A tryptophan in a helix near the C-terminus stands out in the binding site of this target, a cold-shock domain (CSD)-containing protein from Rhodobacterales. The starting binder, a 77-residue miniprotein, laid two helices against it and extended the second across the target's aromatic-rich strands. All structures and binding effects described here were inferred by computation, not observed.

Target sequence: MKSEESETETVTGLVKWFDPGKGFGFVIANEGGSDILLHANVLRNFGQSSIADNAVVELLVHDTPRGRQAVEVMRIEPPDVTEEARDPAADSDFEPPEDAGPLEPARVKWFDKTKGFGFANTFGKSDDIFIHIDVLRRSGLADLQPGEAVCIRVAEGRRGLMAVQVSSWEYAAMGED

Starting binder: QSPRELYELLNKLFDKIKFIFMLNGGHSKKGRKLFKKIRKIFRKIRRKLIILILEEDYEEIEEMYRENEEYDRRRRQ

The two are predicted to dock like this:
Amino acid sequence: MKSEESETETVTGLVKWFDPGKGFGFVIANEGGSDILLHANVLRNFGQSSIADNAVVELLVHDTPRGRQAVEVMRIEPPDVTEEARDPAADSDFEPPEDAGPLEPARVKWFDKTKGFGFANTFGKSDDIFIHIDVLRRSGLADLQPGEAVCIRVAEGRRGLMAVQVSSWEYAAMGED
Amino acid sequence: QSPRELYELLNKLFDKIKFIFMLNGGHSKKGRKLFKKIRKIFRKIRRKLIILILEEDYEEIEEMYRENEEYDRRRRQ
């Protein structure tokens, strides 16, 4: 078993699939070639615990005899959001709330990707903020872990306080300066 | 300590550092600059440990590639 830095390269591609429960997934490179293994530890090193299918990623890739493996994520873009057409697979009755607040730091309480929802709390407030999986997917995420640091945009919905945007805290902190 | 154990320790430590910056310094330019420096150091160290962990786990890596092949077979239906 050998590891040589001379064999790394930067590759852009689309997330083919990622399973947070198994802790890995694969990326299809834009320029072709073998699919690239993306391990959850590499995503964690970037600052998030999951990634949505069809998100755009820029990866530092290590070539091994078994195939290409990501060793670092350089950039993630959410899936194409210009397509706001109806999604017949999504059974959601949410609408964008009219008075969404600013993006504020929060900590995930729990999230259940099988049920498709969970909750987070912003600092200094005890209210639970509802998070629907569709909001995660629009933000390039597929799941959240208990205690995970995020930033959320909160609005009053029909069923109480809800997130209308979720991003990793590291990316909000790294934002436009 | 094994590379896996050290990696998990660094993750726990870095998560605590993130929390401190969320509460205290994450909204100021000075705090964000300091966090970026710390993050850069941790990313370099964790990347090296990830490579070592992946090199140790030949059989697990092979199974991951087999799952990707199975995924492709299901999509050809």

The first variant was H27V/R43M/Y58W/N68P. Binder His27 had no lasting contact, Arg43 paired with target Glu72, Tyr58 touched target Arg66, and Asn68 hydrogen-bonded to target Lys16, Trp17 and Asp35. Their combined effect was to reduce predicted binding sharply. The salt bridge and Asn68's hydrogen bonds disappeared, and proline may also have distorted the second helix.

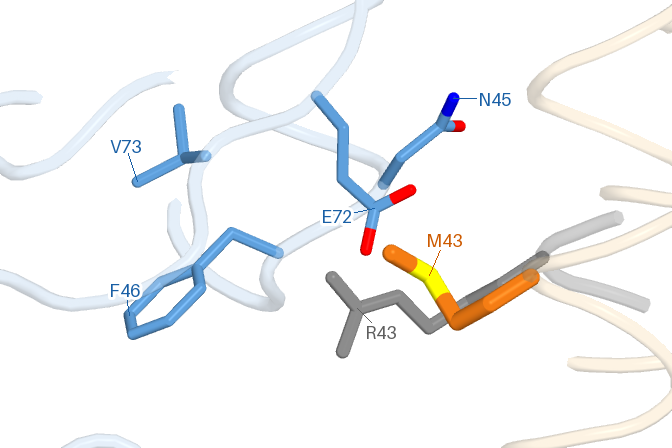
R43M beside target Asn45 and Glu72, with the old side chain gray, the new orange and the target blue. These views use one predicted model apiece and draw its polar contacts as dashes; some don't hold up in repeat predictions, and the text doesn't count them.

F14K/F21L altered two first-helix phenylalanines, which rested on target Glu170 and Trp169, respectively. For this binder, the pair greatly hindered modelled binding. Lys14 reached the backbone of target Arg44, but Leu21 only grazed Trp169 and binder Lys18 lost its salt bridge to Glu170, suggesting a loosened first helix.

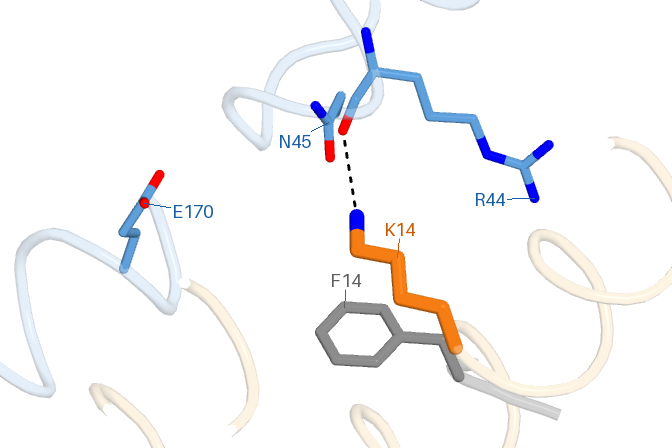
F14K with target Arg44, Asn45 and Glu170.

R32K changed a second-helix arginine that brushed target Ala173 and Asp177. Predicted target engagement improved, and this became the working design. Lys32 lay against target Met174, while binder Lys36 and Arg39 gained hydrogen bonds to the nearby target backbone. The shorter side chain may have let this region settle closer.

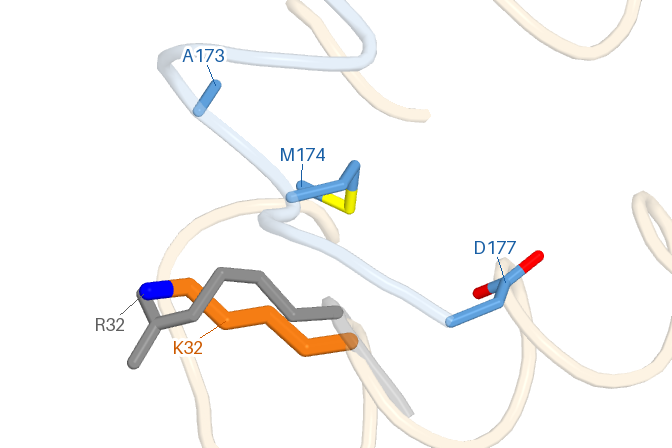
R32K with target Ala173, Met174 and Asp177.

In Y65R/N68Y, Asn68 was replaced along with Tyr65, which covered target Phe26, Leu37, Arg66 and Gly67. The mutant was expected to bind far less avidly than the working design. Arg65 lost the Leu37 contact, and Tyr68 kept a hydrogen bond only to Asp35. Added bulk perhaps compensated poorly for asparagine's compact polar network.

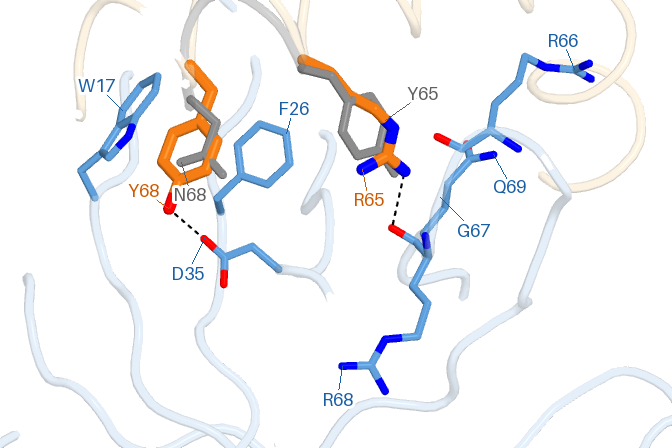
Y65R/N68Y near target Trp17, Phe26, Asp35 and Arg66.

Y7F/M22A/K36R/Y65R again replaced Tyr65. Of the other binder residues, Tyr7 bonded to the backbone of target Asn41, Lys36 to that of Met174, and Met22 nestled among target Phe123, Ala149 and Trp169. Against the working design, it was computed to be much worse. Phe7 and Arg36 lacked those hydrogen bonds, and Ala22 reached only Pro105 and Trp169, plausibly leaving a hydrophobic patch underfilled.

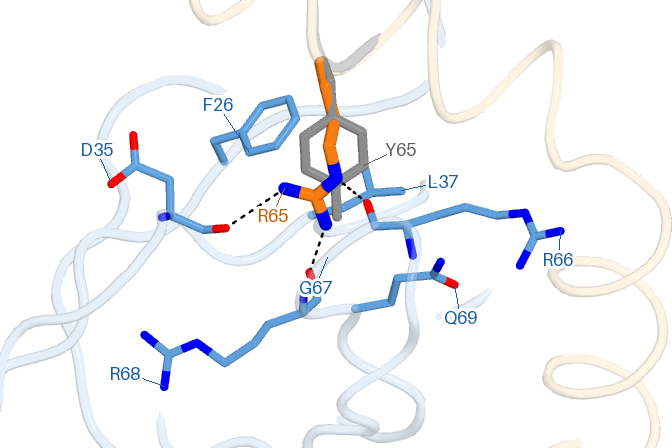
Y65R with target Phe26, Leu37 and Arg66 through Gln69.

K18F/F21K/L23M/M64D affected both helices. Binder Lys18 paired with target Glu170, Phe21 skimmed Trp169, Leu23 touched Phe123, and Met64 lay on Phe24, Leu37 and His39. The predicted outcome was a large loss of affinity. No reliable binding arrangement emerged, although removing a salt bridge and placing aspartate on a largely nonpolar surface were both plausible liabilities.

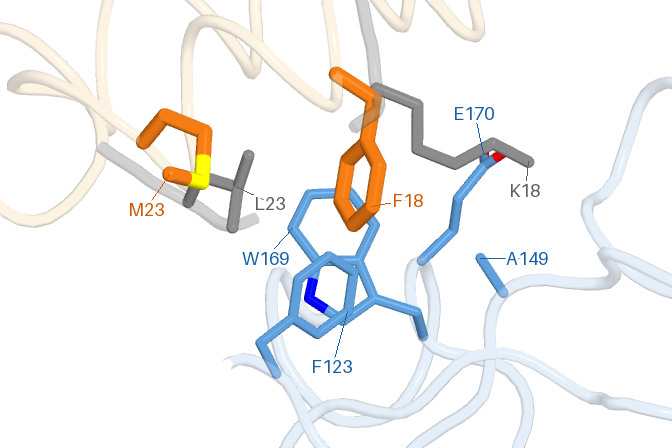
K18F and L23M, overlaid on the earlier design's pose, with target Phe123, Ala149, Trp169 and Glu170.

Y7F/K36R/L54Y/Y65R combined three earlier substitutions with one at binder Leu54, which scarcely reached target His39, Gln69 and Ala70. The set improved predicted binding and was carried forward. Tyr54 packed against His39 and Gln69 and bonded to the Ala70 backbone, Arg36 paired with target Asp177, and Arg65 bonded to Gln69 and nearby backbone. Filling the space at position 54 may have helped, but this variant also kept Met22, unlike the earlier one sharing those three substitutions.

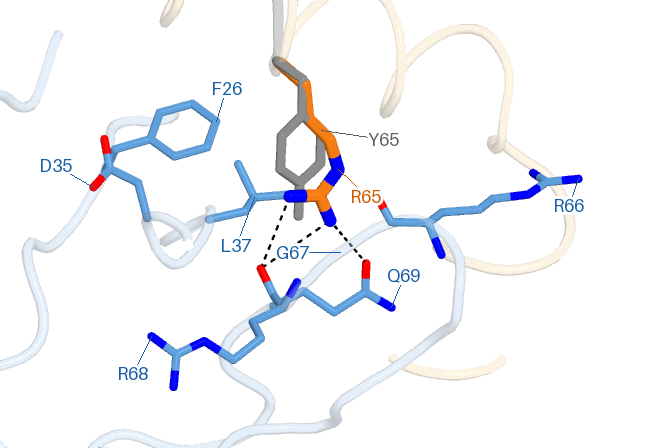
Y65R with target Phe26 and Arg66 through Gln69.

N11E/F19W/R39L/N68Q changed Asn68 and three other binder residues: Asn11 against target Arg44, Phe19 against Arg107, Phe123 and Ala149, and Arg39, bonded to the Glu170 backbone. Together they severely hindered modelled binding. The complex could not be placed with confidence, so contacts offered no explanation.

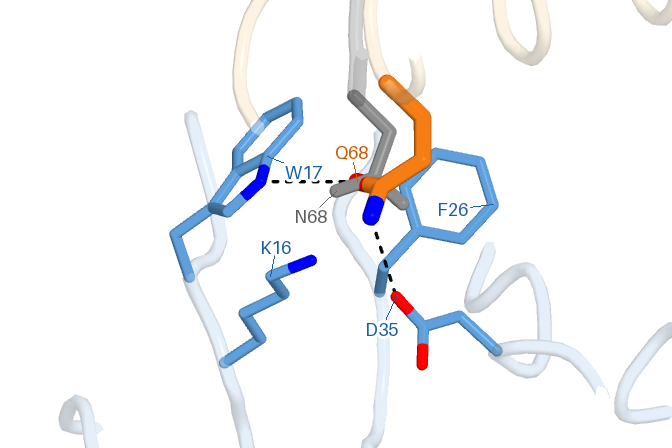
N68Q with target Lys16, Trp17, Phe26 and Asp35.

E8R/F21N/R36Q/R47Q replaced Phe21, at the edge of target Trp169, and binder Glu8, Arg36 and Arg47, which paired with target Arg44, Asp177 and Glu72, respectively. Predicted engagement fell far below that of the working design. Gln47 still hydrogen-bonded to Glu72, but the other new residues held no contact. Losing these salt bridges together was a likely cause.

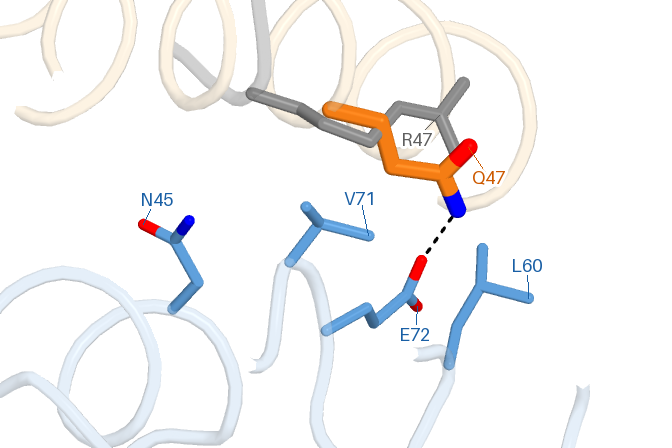
R47Q with target Leu60, Val71 and Glu72.

R4Q/H27L involved binder Arg4, which had no persistent partner, and loop residue His27, which grazed target Pro105. The mutant was expected to bind more avidly and became the working design. Gln4 only brushed target Asn41 and Leu27 made no stable contact, so neither directly explained the gain. Elsewhere, binder Arg39 gained a bond to the target Gly175 backbone, and Ile51 met target His62.

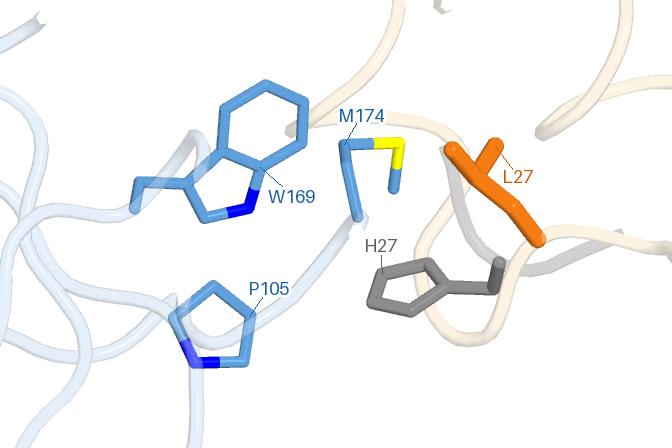
H27L with target Pro105, Trp169 and Met174.

K32R/R36K/R39W/R65F exchanged binder Lys32 and Arg36, both at target Met174, Arg39, bonded to the Glu170 and Gly175 backbones, and Arg65, bonded to Arg68 and Gln69. It was computed to be worse than the working design. Arg32 and Lys36 paired with target Glu176 and Asp177, and both aromatics packed broadly, but these gains apparently did not offset the lost hydrogen bonds.

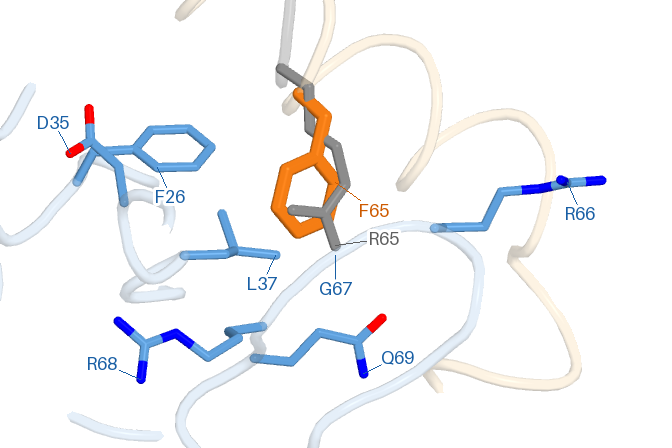
R65F with target Phe26, Leu37 and Arg66 through Gln69.

E8D/E55M/N68Q/R75E revisited Glu8, the partner of target Arg44, and Asn68. Binder Glu55 had no regular contact, and Arg75 sat near the like charge of target Lys16. A large loss of affinity was predicted. Asp8 no longer reached Arg44, Gln68 lost the bond to Lys16, and neither Met55 nor Glu75 found a partner. Side-chain length seemed to matter even where the functional group was conserved.

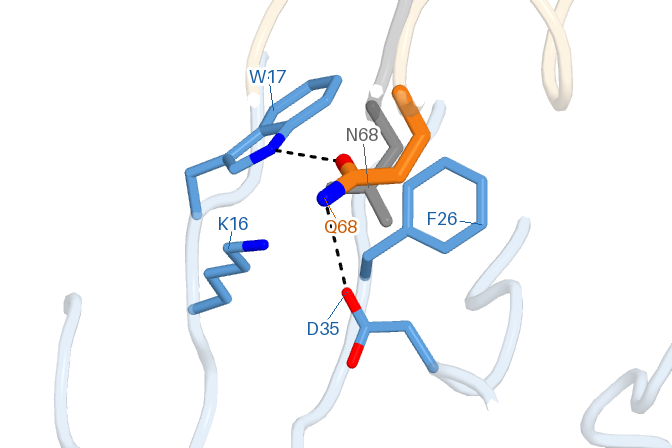
N68Q beside target Lys16, Trp17 and Asp35.

Y58P/N68Y replaced Tyr58, hydrogen-bonded to target Arg66, together with Asn68. The effect was to reduce predicted binding markedly. Pro58 touched Arg66 without that bond and may have strained the helix, while Tyr68 stacked against target Trp17 but no longer hydrogen-bonded to it.

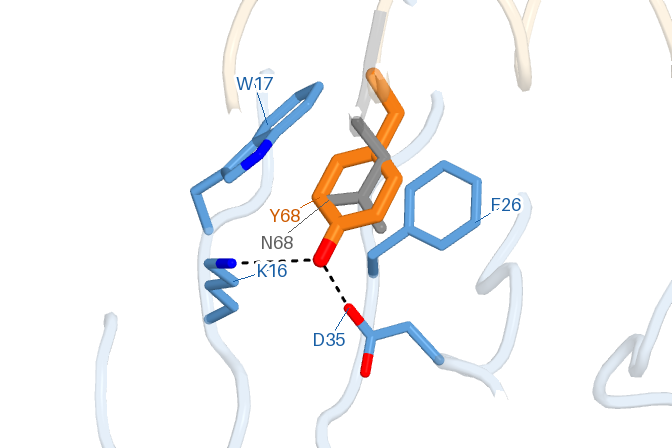
N68Y with target Lys16, Trp17, Phe26 and Asp35.

M22A/N68Y paired the same Asn68 substitution with truncation of Met22, which contacted target Phe123, Ala149 and Trp169. This combination strongly hindered modelled binding. Ala22 lost Ala149 and Tyr68 again lacked the Trp17 hydrogen bond, so either could have been responsible.

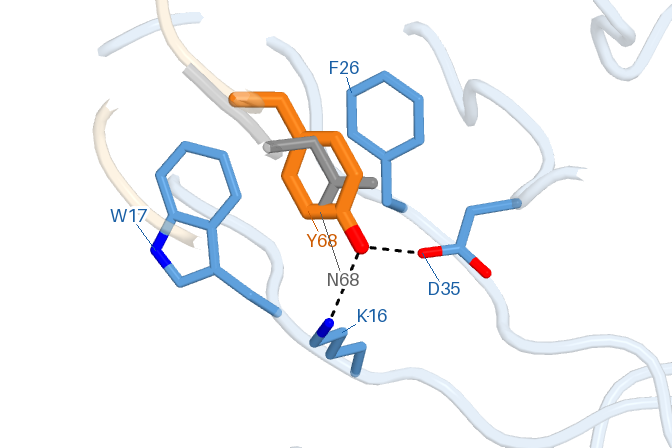
N68Y beside target Trp17, Phe26 and Asp35.

M22A alone shortened that first-helix methionine, leaving Asn68 in place. Predicted engagement was greatly reduced relative to the working design. Ala22 touched target Pro105 and Phe123 but neither Ala149 nor Trp169, and binder Leu23 lost Phe123. Alanine was probably too small to span this patch, which could also account for both earlier losses involving M22A.

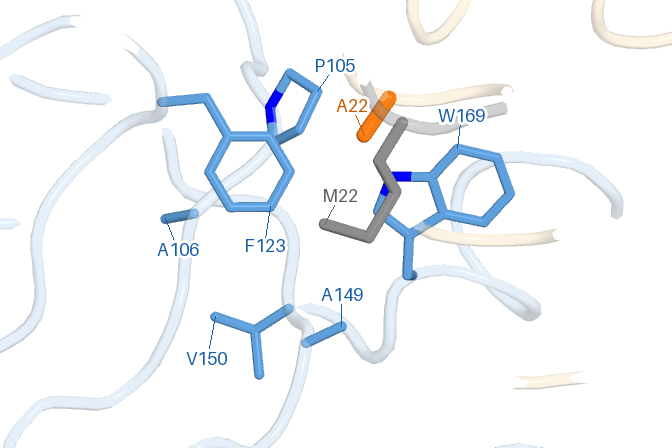
M22A with target Pro105, Phe123, Ala149 and Trp169.

The best design carried R4Q/Y7F/H27L/R32K/K36R/L54Y/Y65R. It had a confidently modelled interface and was predicted to bind far better than the starting binder.

Final binder: QSPQELFELLNKLFDKIKFIFMLNGGLSKKGKKLFRKIRKIFRKIRRKLIILIYEEDYEEIEEMRRENEEYDRRRRQ

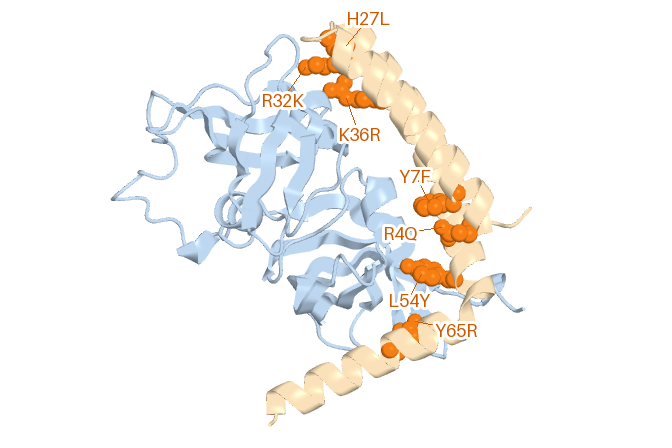
The final complex, with the target pale blue, the binder pale orange and side chains differing from the start as orange spheres.

The predictions favored a long hydrophobic side chain at binder position 22, bridging target Phe123, Ala149 and Trp169, and lysine over arginine at 32, beside target Met174. Only these two preferences were tested singly. Combined substitutions suggested keeping phenylalanines at binder positions 14 and 21, Met64 on the nonpolar strand surface, and Asn68 among target Lys16, Trp17 and Asp35. They also favored complementary charges, with binder Glu8, Lys18 and Arg47 facing target Arg44, Glu170 and Glu72, and hydrogen-bond donors at 36, 39, 54 and 65 able to reach the target backbone. Changes to avoid, on these predictions, were alanine at 22 and, less certainly, larger residues at 68, prolines in the second helix and broken salt bridges.